User: Which surface of the target, phosphoheptose isomerase from Organic Lake phycodnavirus 2, does this antibody Fv cover?

Target: MIYYIDIDGTICYTKGSDYDNSKPDLKKIKQVNELYDKGHEIHYWTSRGGMSGKDWYLFTIAQLNEWGCKFTSIKLGKPVYDKWVDDKAINEKDFFNG

Starting binder: VH: QVQLQESGPGLVKPSETLSLTCTVSGGSINSVSNLWGWIRQPPGKGLEWIGSIYYNGLSYYNPSLKSRVTISVDTSKNQFSLKMNSMTAADTAVYYCARASIIINRGPRPTAGLYLDYWGQGTLVTVSS VL: QSALTQPPSVSGAPGQRVAISCTGSSANIGGGEDVHWYQQLPRTAPKLLIYGNNKRPSGVPDRFSGSQSGTSASLVITGLQPEDEADYFCQSNVNRSGIFVFGTGTKVTVL

Here is the predicted structure of the unmutated complex.
């Protein structure tokens, strides 16, 4: 399968836009890594820097590597939104708890 | 055991375009943790970074060279390339390809460090009429 | 934009200690960017010597050490050996960019 997975609020806790101090959820990261090891495509997709215009790409790569994330790609340019309605979307709580 | 090897012409005429290719072996260019870079060194002088590319095509360039440099990646051949337009005698140098690695340095303000952990042997490019 | 500043040369007798300074600005080292060091033996490609200010790759002897403070960094070679005769370059990045900046280079001569 091809998964697009959010970063902040999904595999880590980040207060606002304080990406320097994001706290990883290693249990969720392990679950995503297991999907990667089974041959699934894991694309982390983030809105980091979308509002500020700052380039967070290299820092995000370094951060995910430090956390031990396995992935196919990291993508920027995720829109900033309040609600996402889609027939293929799943909430992070259902994905990791179910 | 990653190895990099430059290939391309050793002689370029003034105003012409330099085209170099770096072949990566012992590892994949599709690494999510690496960038692939070009550095040059005029004879007897220091090192100058030209640019770097991530496997998805995202690239960074030395601002002083950006207007005439293009770096590209060919993931199917495990190669990346340099094109430099409008060559002059001042561009005579040994050209190196290299792999860049990323680390986080933890402190009050964490930063992403970029360093060059594997280098090719270099290829001399002479710009002469 | 500006190269990191290094002394053009330093020298020492075998067994001695030499230090190489690398001075930047608030746009790089002073902004908290790491400093990395490369050794270039005569007629060879540069080779990574120190990364992340003070970390040694596998195979680099512990007589090489690095440090960083403020806008400057230092590479120290203790127990200087004849094979340490080479050019040494520091390198950092412009603050939170993918832009590399190299030092001017230092020739180490073993007397």
């Amino acid at each position: 399968m091809i998964y697009y997975i959010d970063i902040d609020g999904t595999i880590c806790y980040t207060k606002g836009s304080d990406y320097d101090n994001s706290k990883p959820d290693l249990k969720k990261i392990k679950q995503v890594n297991e999907l990667y090891d089974k041959g699934h495509e894991i694309h982390y997709w983030t809105s980091r820097g979308g509002m500020s215009g700052k380039d967070w790409y290299l820092f995000t790569i370094a951060q995910l590597n430090e956390w031990g994330c396995k992935f196919t790609s990291i993508k920027l340019g995720k829109p900033v939104y309040d609600k996402w309605v889609d027939d293929k979307a799943i909430n992070e709580k259902d994905f990791f708890n179910g | 055991q990653v190895q990099l090897q430059e290939s391309g012409p050793g002689l370029v005429k003034p105003s012409e375009t330099l085209s170099l290719t770096c072949t990566v072996s012992g590892g994949s260019i599709n690494s999510v943790s690496n960038l692939w870079g070009w550095i040059r060194q005029p004879p007897g002088k220091g090192l100058e970074w030209i640019g770097s590319i991530y496997y998805n095509g995202l690239s960074y360039y030395n601002p002083s060279l950006k207007s005439r440099v293009t770096i590209s990646v060919d993931t199917s051949k495990n190669q990346f390339s340099l094109k430099m337009n409008s060559m002059t005698a001042a561009d005579t140098a040994v050209y190196y390809c290299a792999r860049a690695s990323i680390i986080i340095n933890r402190g009050p303000r964490p930063t992403a460090g970029l360093y060059l952990d594997y280098w090719g042997q270099g290829t001399l490019v002479t710009v002469s009429s | 934009q500006s190269a990191l500043t290094q002394p053009p040369s330093v020298s020492g007798a075998p067994g001695q200690r030499v230090a190489i300074s690398c001075t930047g600005s608030s746009a790089n080292i002073g902004g908290g960017e790491d400093v990395h060091w490369y050794q270039q033996l005569p007629r060879t490609a540069p080779k990574l010597l120190i990364y992340g200010n003070n970390k040694r790759p596998s195979g680099v002897p512990d007589r090489f050490s690095g440090s960083q403070s403020g806008t400057s960094a230092s590479l120290v070679i203790t127990g200087l050996q004849p094979e340490d005769e080479a050019d040494y370059f520091c390198q950092s990045n412009v603050n939170r960019s993918g832009i590399f900046v190299f030092g001017t280079g230092t020739k180490v001569t073993v007397l």

Model: It covers the target helix running through Y57, L58, F59, I61, A62, N65 and E66, plus nearby loop residues including D20, W56 and F71. Numbering is sequential along each chain, with no antibody scheme. All structures and binding outcomes here are computed estimates, and none has been measured.

User: Does heavy-chain R106S weaken or strengthen the association?

Model: It greatly weakens predicted binding. This CDR-H3 arginine forms a salt bridge with target E66 and hydrogen-bonds to the target D20 backbone. Serine is short and uncharged, and the variant has no reliable modelled placement.

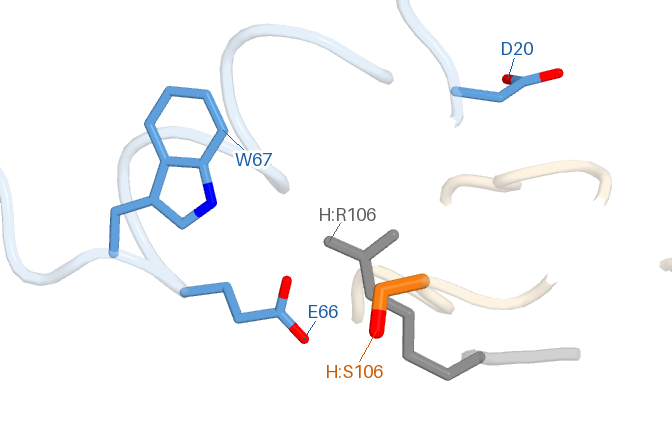
Heavy-chain R106S is overlaid on the parent's pose near target D20, E66 and W67, with the old side chain gray, the new orange and target residues blue. In every panel, a dashed line is a polar contact in that particular model; the text follows the consensus of the predictions, so the two can differ.

User: Should I prioritize light-chain R96N?

Model: Yes, predicted binding rises. In CDR-L3, arginine pairs with target D20 and lies against W56; asparagine instead meets target K54 and hydrogen-bonds to the D55 backbone. A neutral residue may sit more comfortably near that lysine. This becomes the parent.

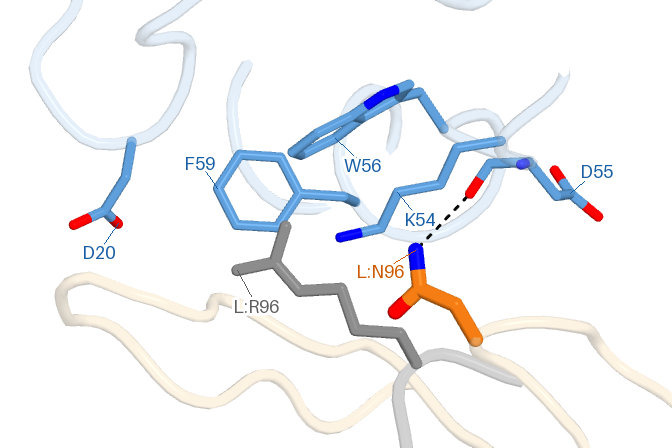
Light-chain R96N is shown with target D20, K54, D55, W56 and F59.

User: Quick check on heavy-chain I104P: gain, loss, or wash?

Model: A large predicted loss. The CDR-H3 isoleucine rests against target F59 and A62. Proline probably removes that hydrophobic cover and constrains the loop, though no dependable complex emerges to confirm it.

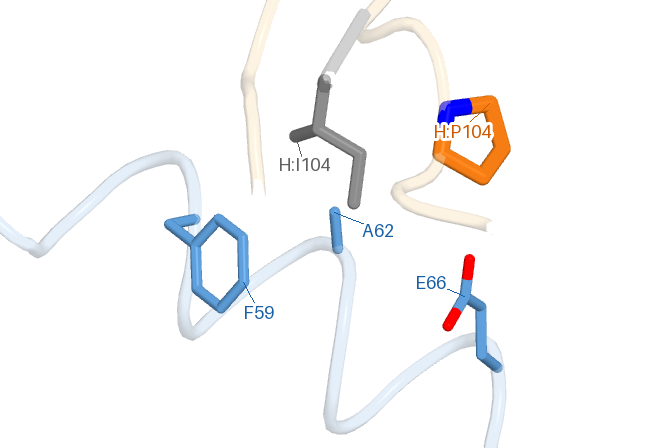
Heavy-chain I104P is overlaid on the parent's pose near target F59, A62 and E66.

User: What does heavy-chain T111Y do to the association?

Model: It sharply weakens it in the prediction. This CDR-H3 threonine only grazes target F59. Tyrosine may be too bulky here, but the variant's placement is too uncertain to tell.

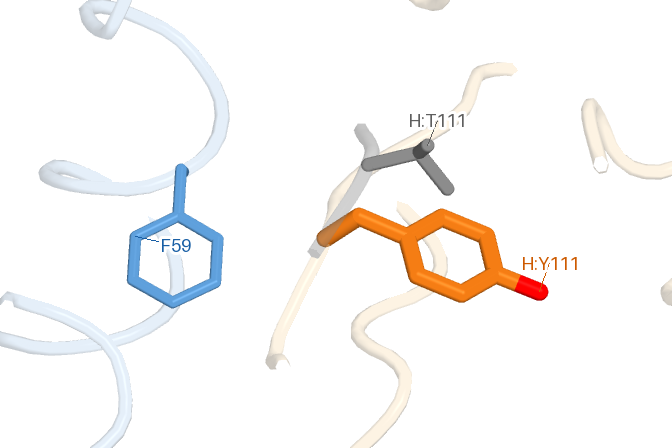
Heavy-chain T111Y is overlaid on the parent's pose near target F59.

User: Is heavy-chain Y55M+N56D worth prioritizing?

Model: Yes, binding is expected to rise. In CDR-H2, flexible methionine settles against target F71, which tyrosine only brushes. Aspartate keeps asparagine's hydrogen bond to target Y57, and adds contact with S73 and a hydrogen bond to the I74 backbone. Heavy-chain Y54 also gains target Y57 and F71. Either change could be responsible, and both carry forward.

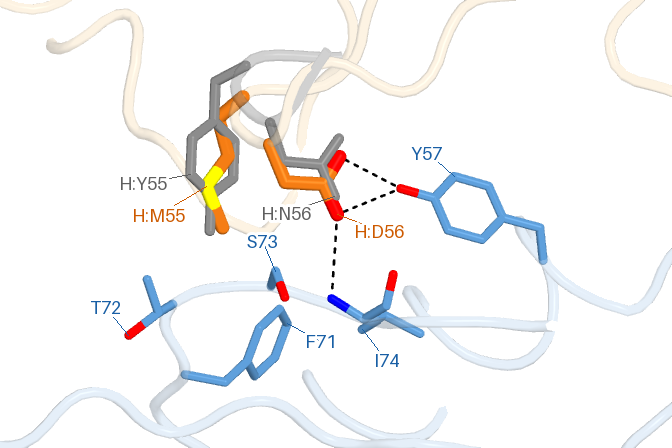
Heavy-chain Y55M+N56D is shown with target Y57, F71, T72, S73 and I74.

User: Gain, loss, or wash for heavy-chain R106Q?

Model: A predicted loss. The parent's arginine forms salt bridges with target D20 and E66, while glutamine holds no lasting contact. With serine also falling short, this acidic spot appears to need both reach and positive charge.

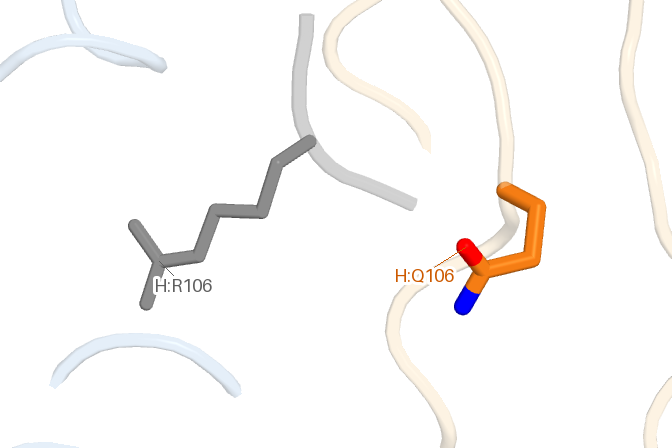
Heavy-chain R106Q is shown with the parent overlaid on the new pose and no target residue near enough to draw.

User: Does heavy-chain I102G + light-chain N96P strengthen or weaken binding?

Model: It weakens modelled binding greatly. The CDR-H3 isoleucine covers target L58 and I61, whereas glycine only skims A62. Proline gives up asparagine's contact with target K54. Lost hydrophobic contact is a plausible cause, but the changes are not separated.

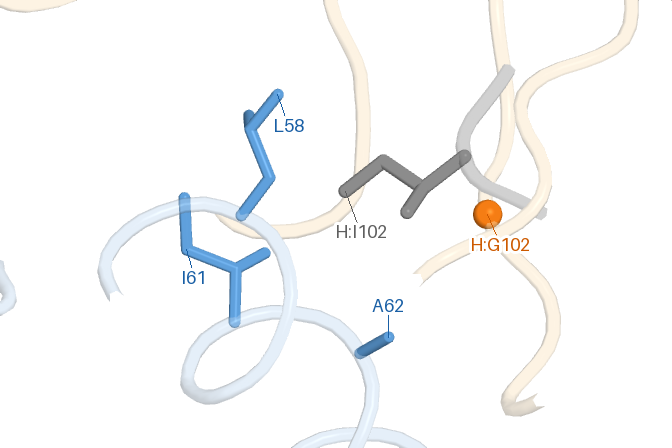
Heavy-chain I102G is shown with target L58, I61 and A62.

User: Should heavy-chain L58I+Y60L be a priority?

Model: No, predicted binding falls. In CDR-H2, isoleucine keeps little of leucine's contact with target Y57. The new leucine loses tyrosine's hydrogen bond to target D55 and its contacts with Y57 and L58. Both side chains may lack the necessary reach.

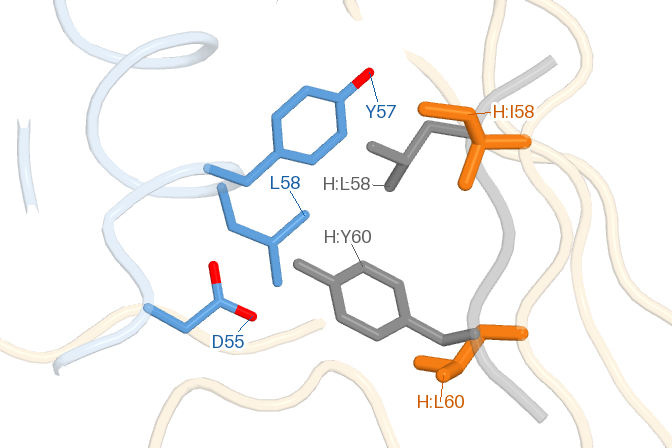
Heavy-chain L58I+Y60L is shown with target D55, Y57 and L58.

User: And heavy-chain Y54R + light-chain N96R: gain, loss, or wash?

Model: A large computed loss. The tyrosine spans target Y57, I61 and F71, but its replacement keeps only Y57, suggesting that charge suits this hydrophobic patch poorly. The light-chain arginine returns to target D20 and W56, undoing an earlier improvement, so both changes may contribute.

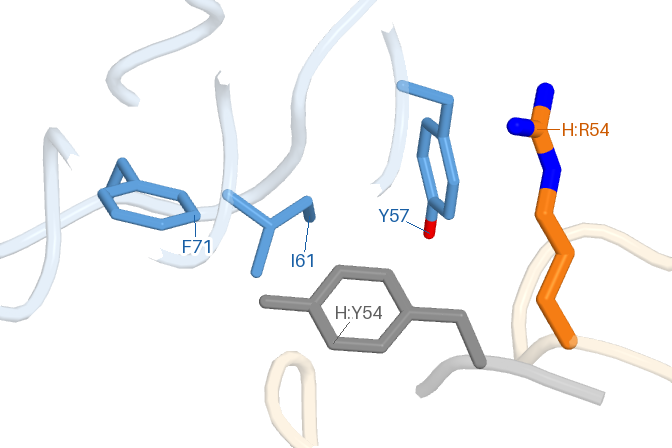
Heavy-chain Y54R is shown with target Y57, I61 and F71.

User: How does light-chain S97D+G98F affect the association?

Model: It is predicted to weaken it greatly. Both original CDR-L3 residues lightly touch the target. Phenylalanine gains contact with target D55 and L58, but aspartate makes no stable contact, and heavy-chain Y54 and M55 lose target F71. Added bulk may shift the binder, or aspartate may repel target D55.

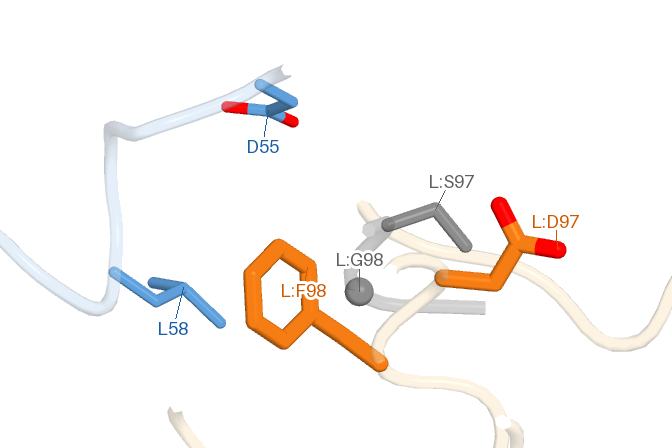
Light-chain S97D+G98F is shown with target D55 and L58.

User: Would you prioritize heavy-chain R106S + light-chain S97Y?

Model: No, predicted binding falls steeply. The salt bridges to target D20 and E66 disappear, and tyrosine, like the serine it replaces, only skims target D55 and L58. Heavy-chain R106S is costly alone, so this says little about the tyrosine.

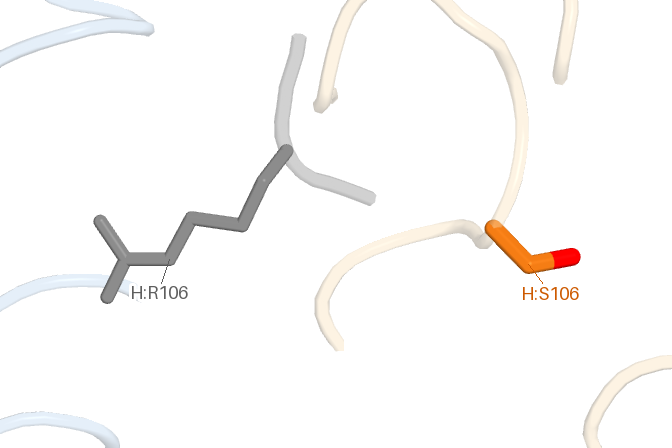
Heavy-chain R106S is shown with the parent overlaid on the new pose and no target residue near enough to draw.

User: Gain, loss, or wash with heavy-chain L58K+R109G?

Model: A predicted gain. Lysine's long carbon chain lies against target Y57, as leucine does, and neither residue at CDR-H3 position 109 engages the target consistently. Light-chain N96 recovers a hydrogen bond to the target D55 backbone, but the contacts don't clearly explain the gain. This is the new parent.

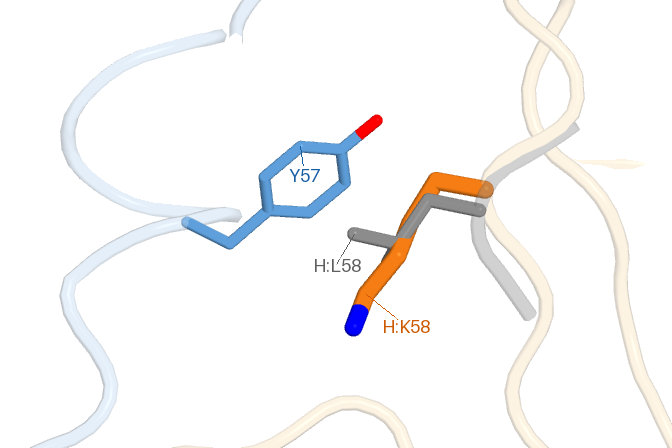
Heavy-chain L58K is shown with target Y57.

User: Does heavy-chain D56M+Y60W weaken or strengthen binding?

Model: Neither, in the prediction. Methionine trades aspartate's contacts with target Y57 and S73 for F71 and T72, and bonds to I74 backbone to backbone. Tryptophan loses tyrosine's hydrogen bond to target D55 but covers Y57 and L58. The exchanges seem to balance, and the parent stays.

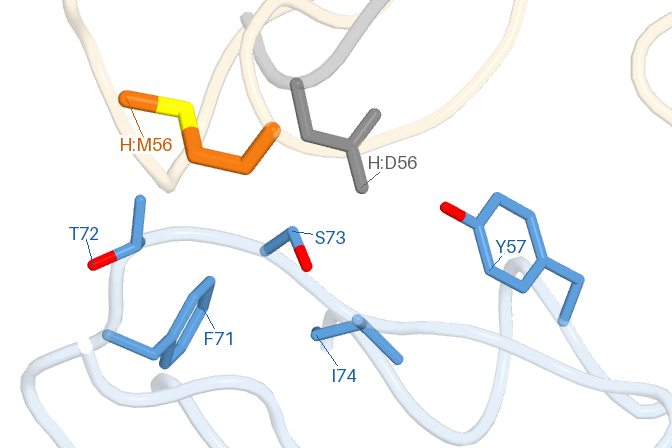
Heavy-chain D56M is shown with target Y57, F71, T72, S73 and I74.

User: Any reason to prioritize heavy-chain S33Q+Y60H?

Model: No particular reason; expected binding is about the same. In CDR-H1, glutamine meets target N65 more fully than serine. Histidine keeps tyrosine's contact with target Y57 without the hydrogen bond to D55, so a ring may matter more here than that bond.

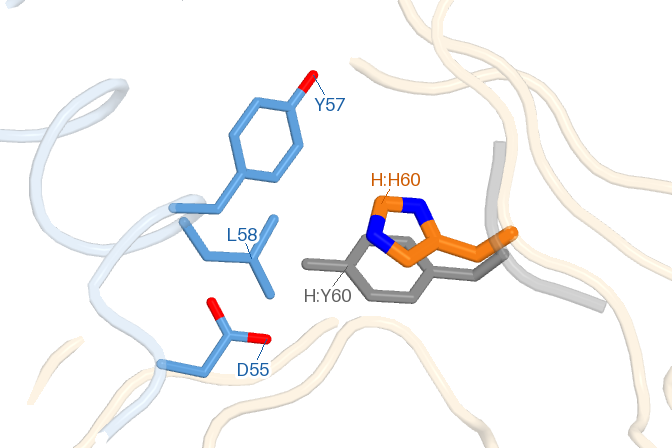
Heavy-chain Y60H is shown with target D55, Y57 and L58.

User: Is heavy-chain V32N+D56S a gain, loss, or wash?

Model: A modelled loss. In CDR-H1, asparagine retains valine's backbone hydrogen bond to target N65 and its contact with F71, but fits less closely against N65. Serine still bonds to target Y57 but loses S73 and I74. Losing that strand may matter, though neither change is isolated.

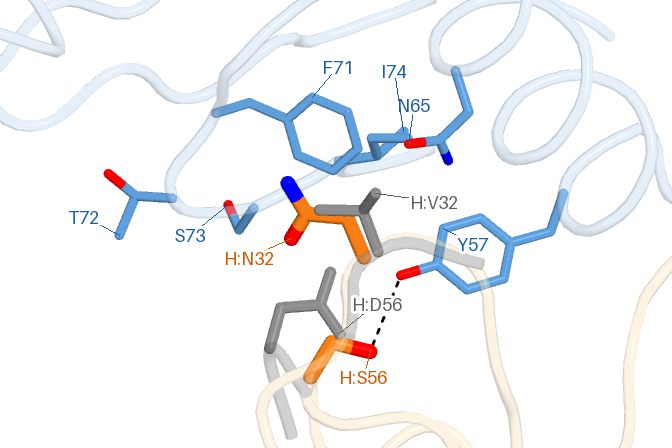
Heavy-chain V32N+D56S is shown with target Y57, N65, F71, T72, S73 and I74.

User: Does heavy-chain G109D + light-chain F100Q weaken or strengthen the association?

Model: It strengthens predicted binding. Aspartate forms a salt bridge with target K54 where glycine has no lasting contact. Neither residue at light-chain position 100 steadily engages the target. The charge pairing is a likely contributor, although an indirect light-chain effect remains possible. Both changes are kept.

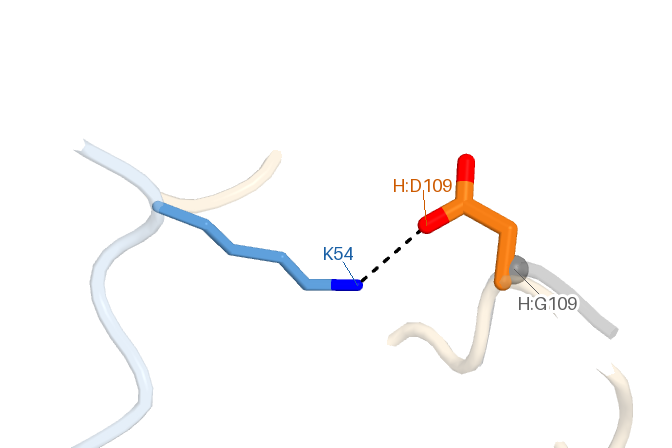
Heavy-chain G109D is shown with target K54.

User: Which design is best overall?

Model: That last variant, which is predicted to bind far better than the start and has a confidently modelled interface. Relative to the start, it carries heavy-chain Y55M+N56D+L58K+R109D and light-chain R96N+F100Q.

Final binder: VH: QVQLQESGPGLVKPSETLSLTCTVSGGSINSVSNLWGWIRQPPGKGLEWIGSIYMDGKSYYNPSLKSRVTISVDTSKNQFSLKMNSMTAADTAVYYCARASIIINRGPDPTAGLYLDYWGQGTLVTVSS VL: QSALTQPPSVSGAPGQRVAISCTGSSANIGGGEDVHWYQQLPRTAPKLLIYGNNKRPSGVPDRFSGSQSGTSASLVITGLQPEDEADYFCQSNVNNSGIQVFGTGTKVTVL

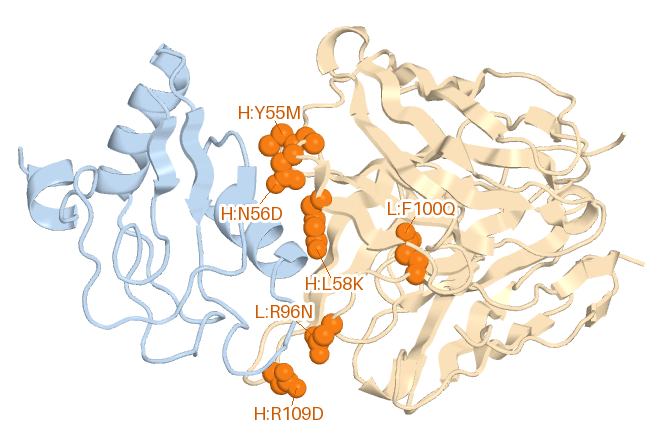
The final complex shows the target in pale blue, the binder in pale orange and side chains differing from the start as orange spheres.

User: What does this target want from a binder?

Model: The predictions favor hydrophobic cover along its helix, with matched charges alongside. Heavy-chain I102 and I104 cover target L58, I61 and F59, while heavy-chain V32, Y54 and M55 gather around target F71. Heavy-chain position 60 seems to want an aromatic ring against target Y57, and position 56 a residue that holds the target I74 backbone.

Target D20 and E66 favor arginine at heavy-chain 106. Near target K54, the favored combination is aspartate at heavy-chain 109 and neutral asparagine at light-chain 96.

The predictions argue against replacing heavy-chain R106 with a shorter neutral residue, or placing proline at heavy-chain 104 or tyrosine at 111. Paired changes also suggest, less firmly, avoiding glycine at heavy-chain 102, arginine at heavy-chain 54, and added acidity or bulk at light-chain 97 and 98.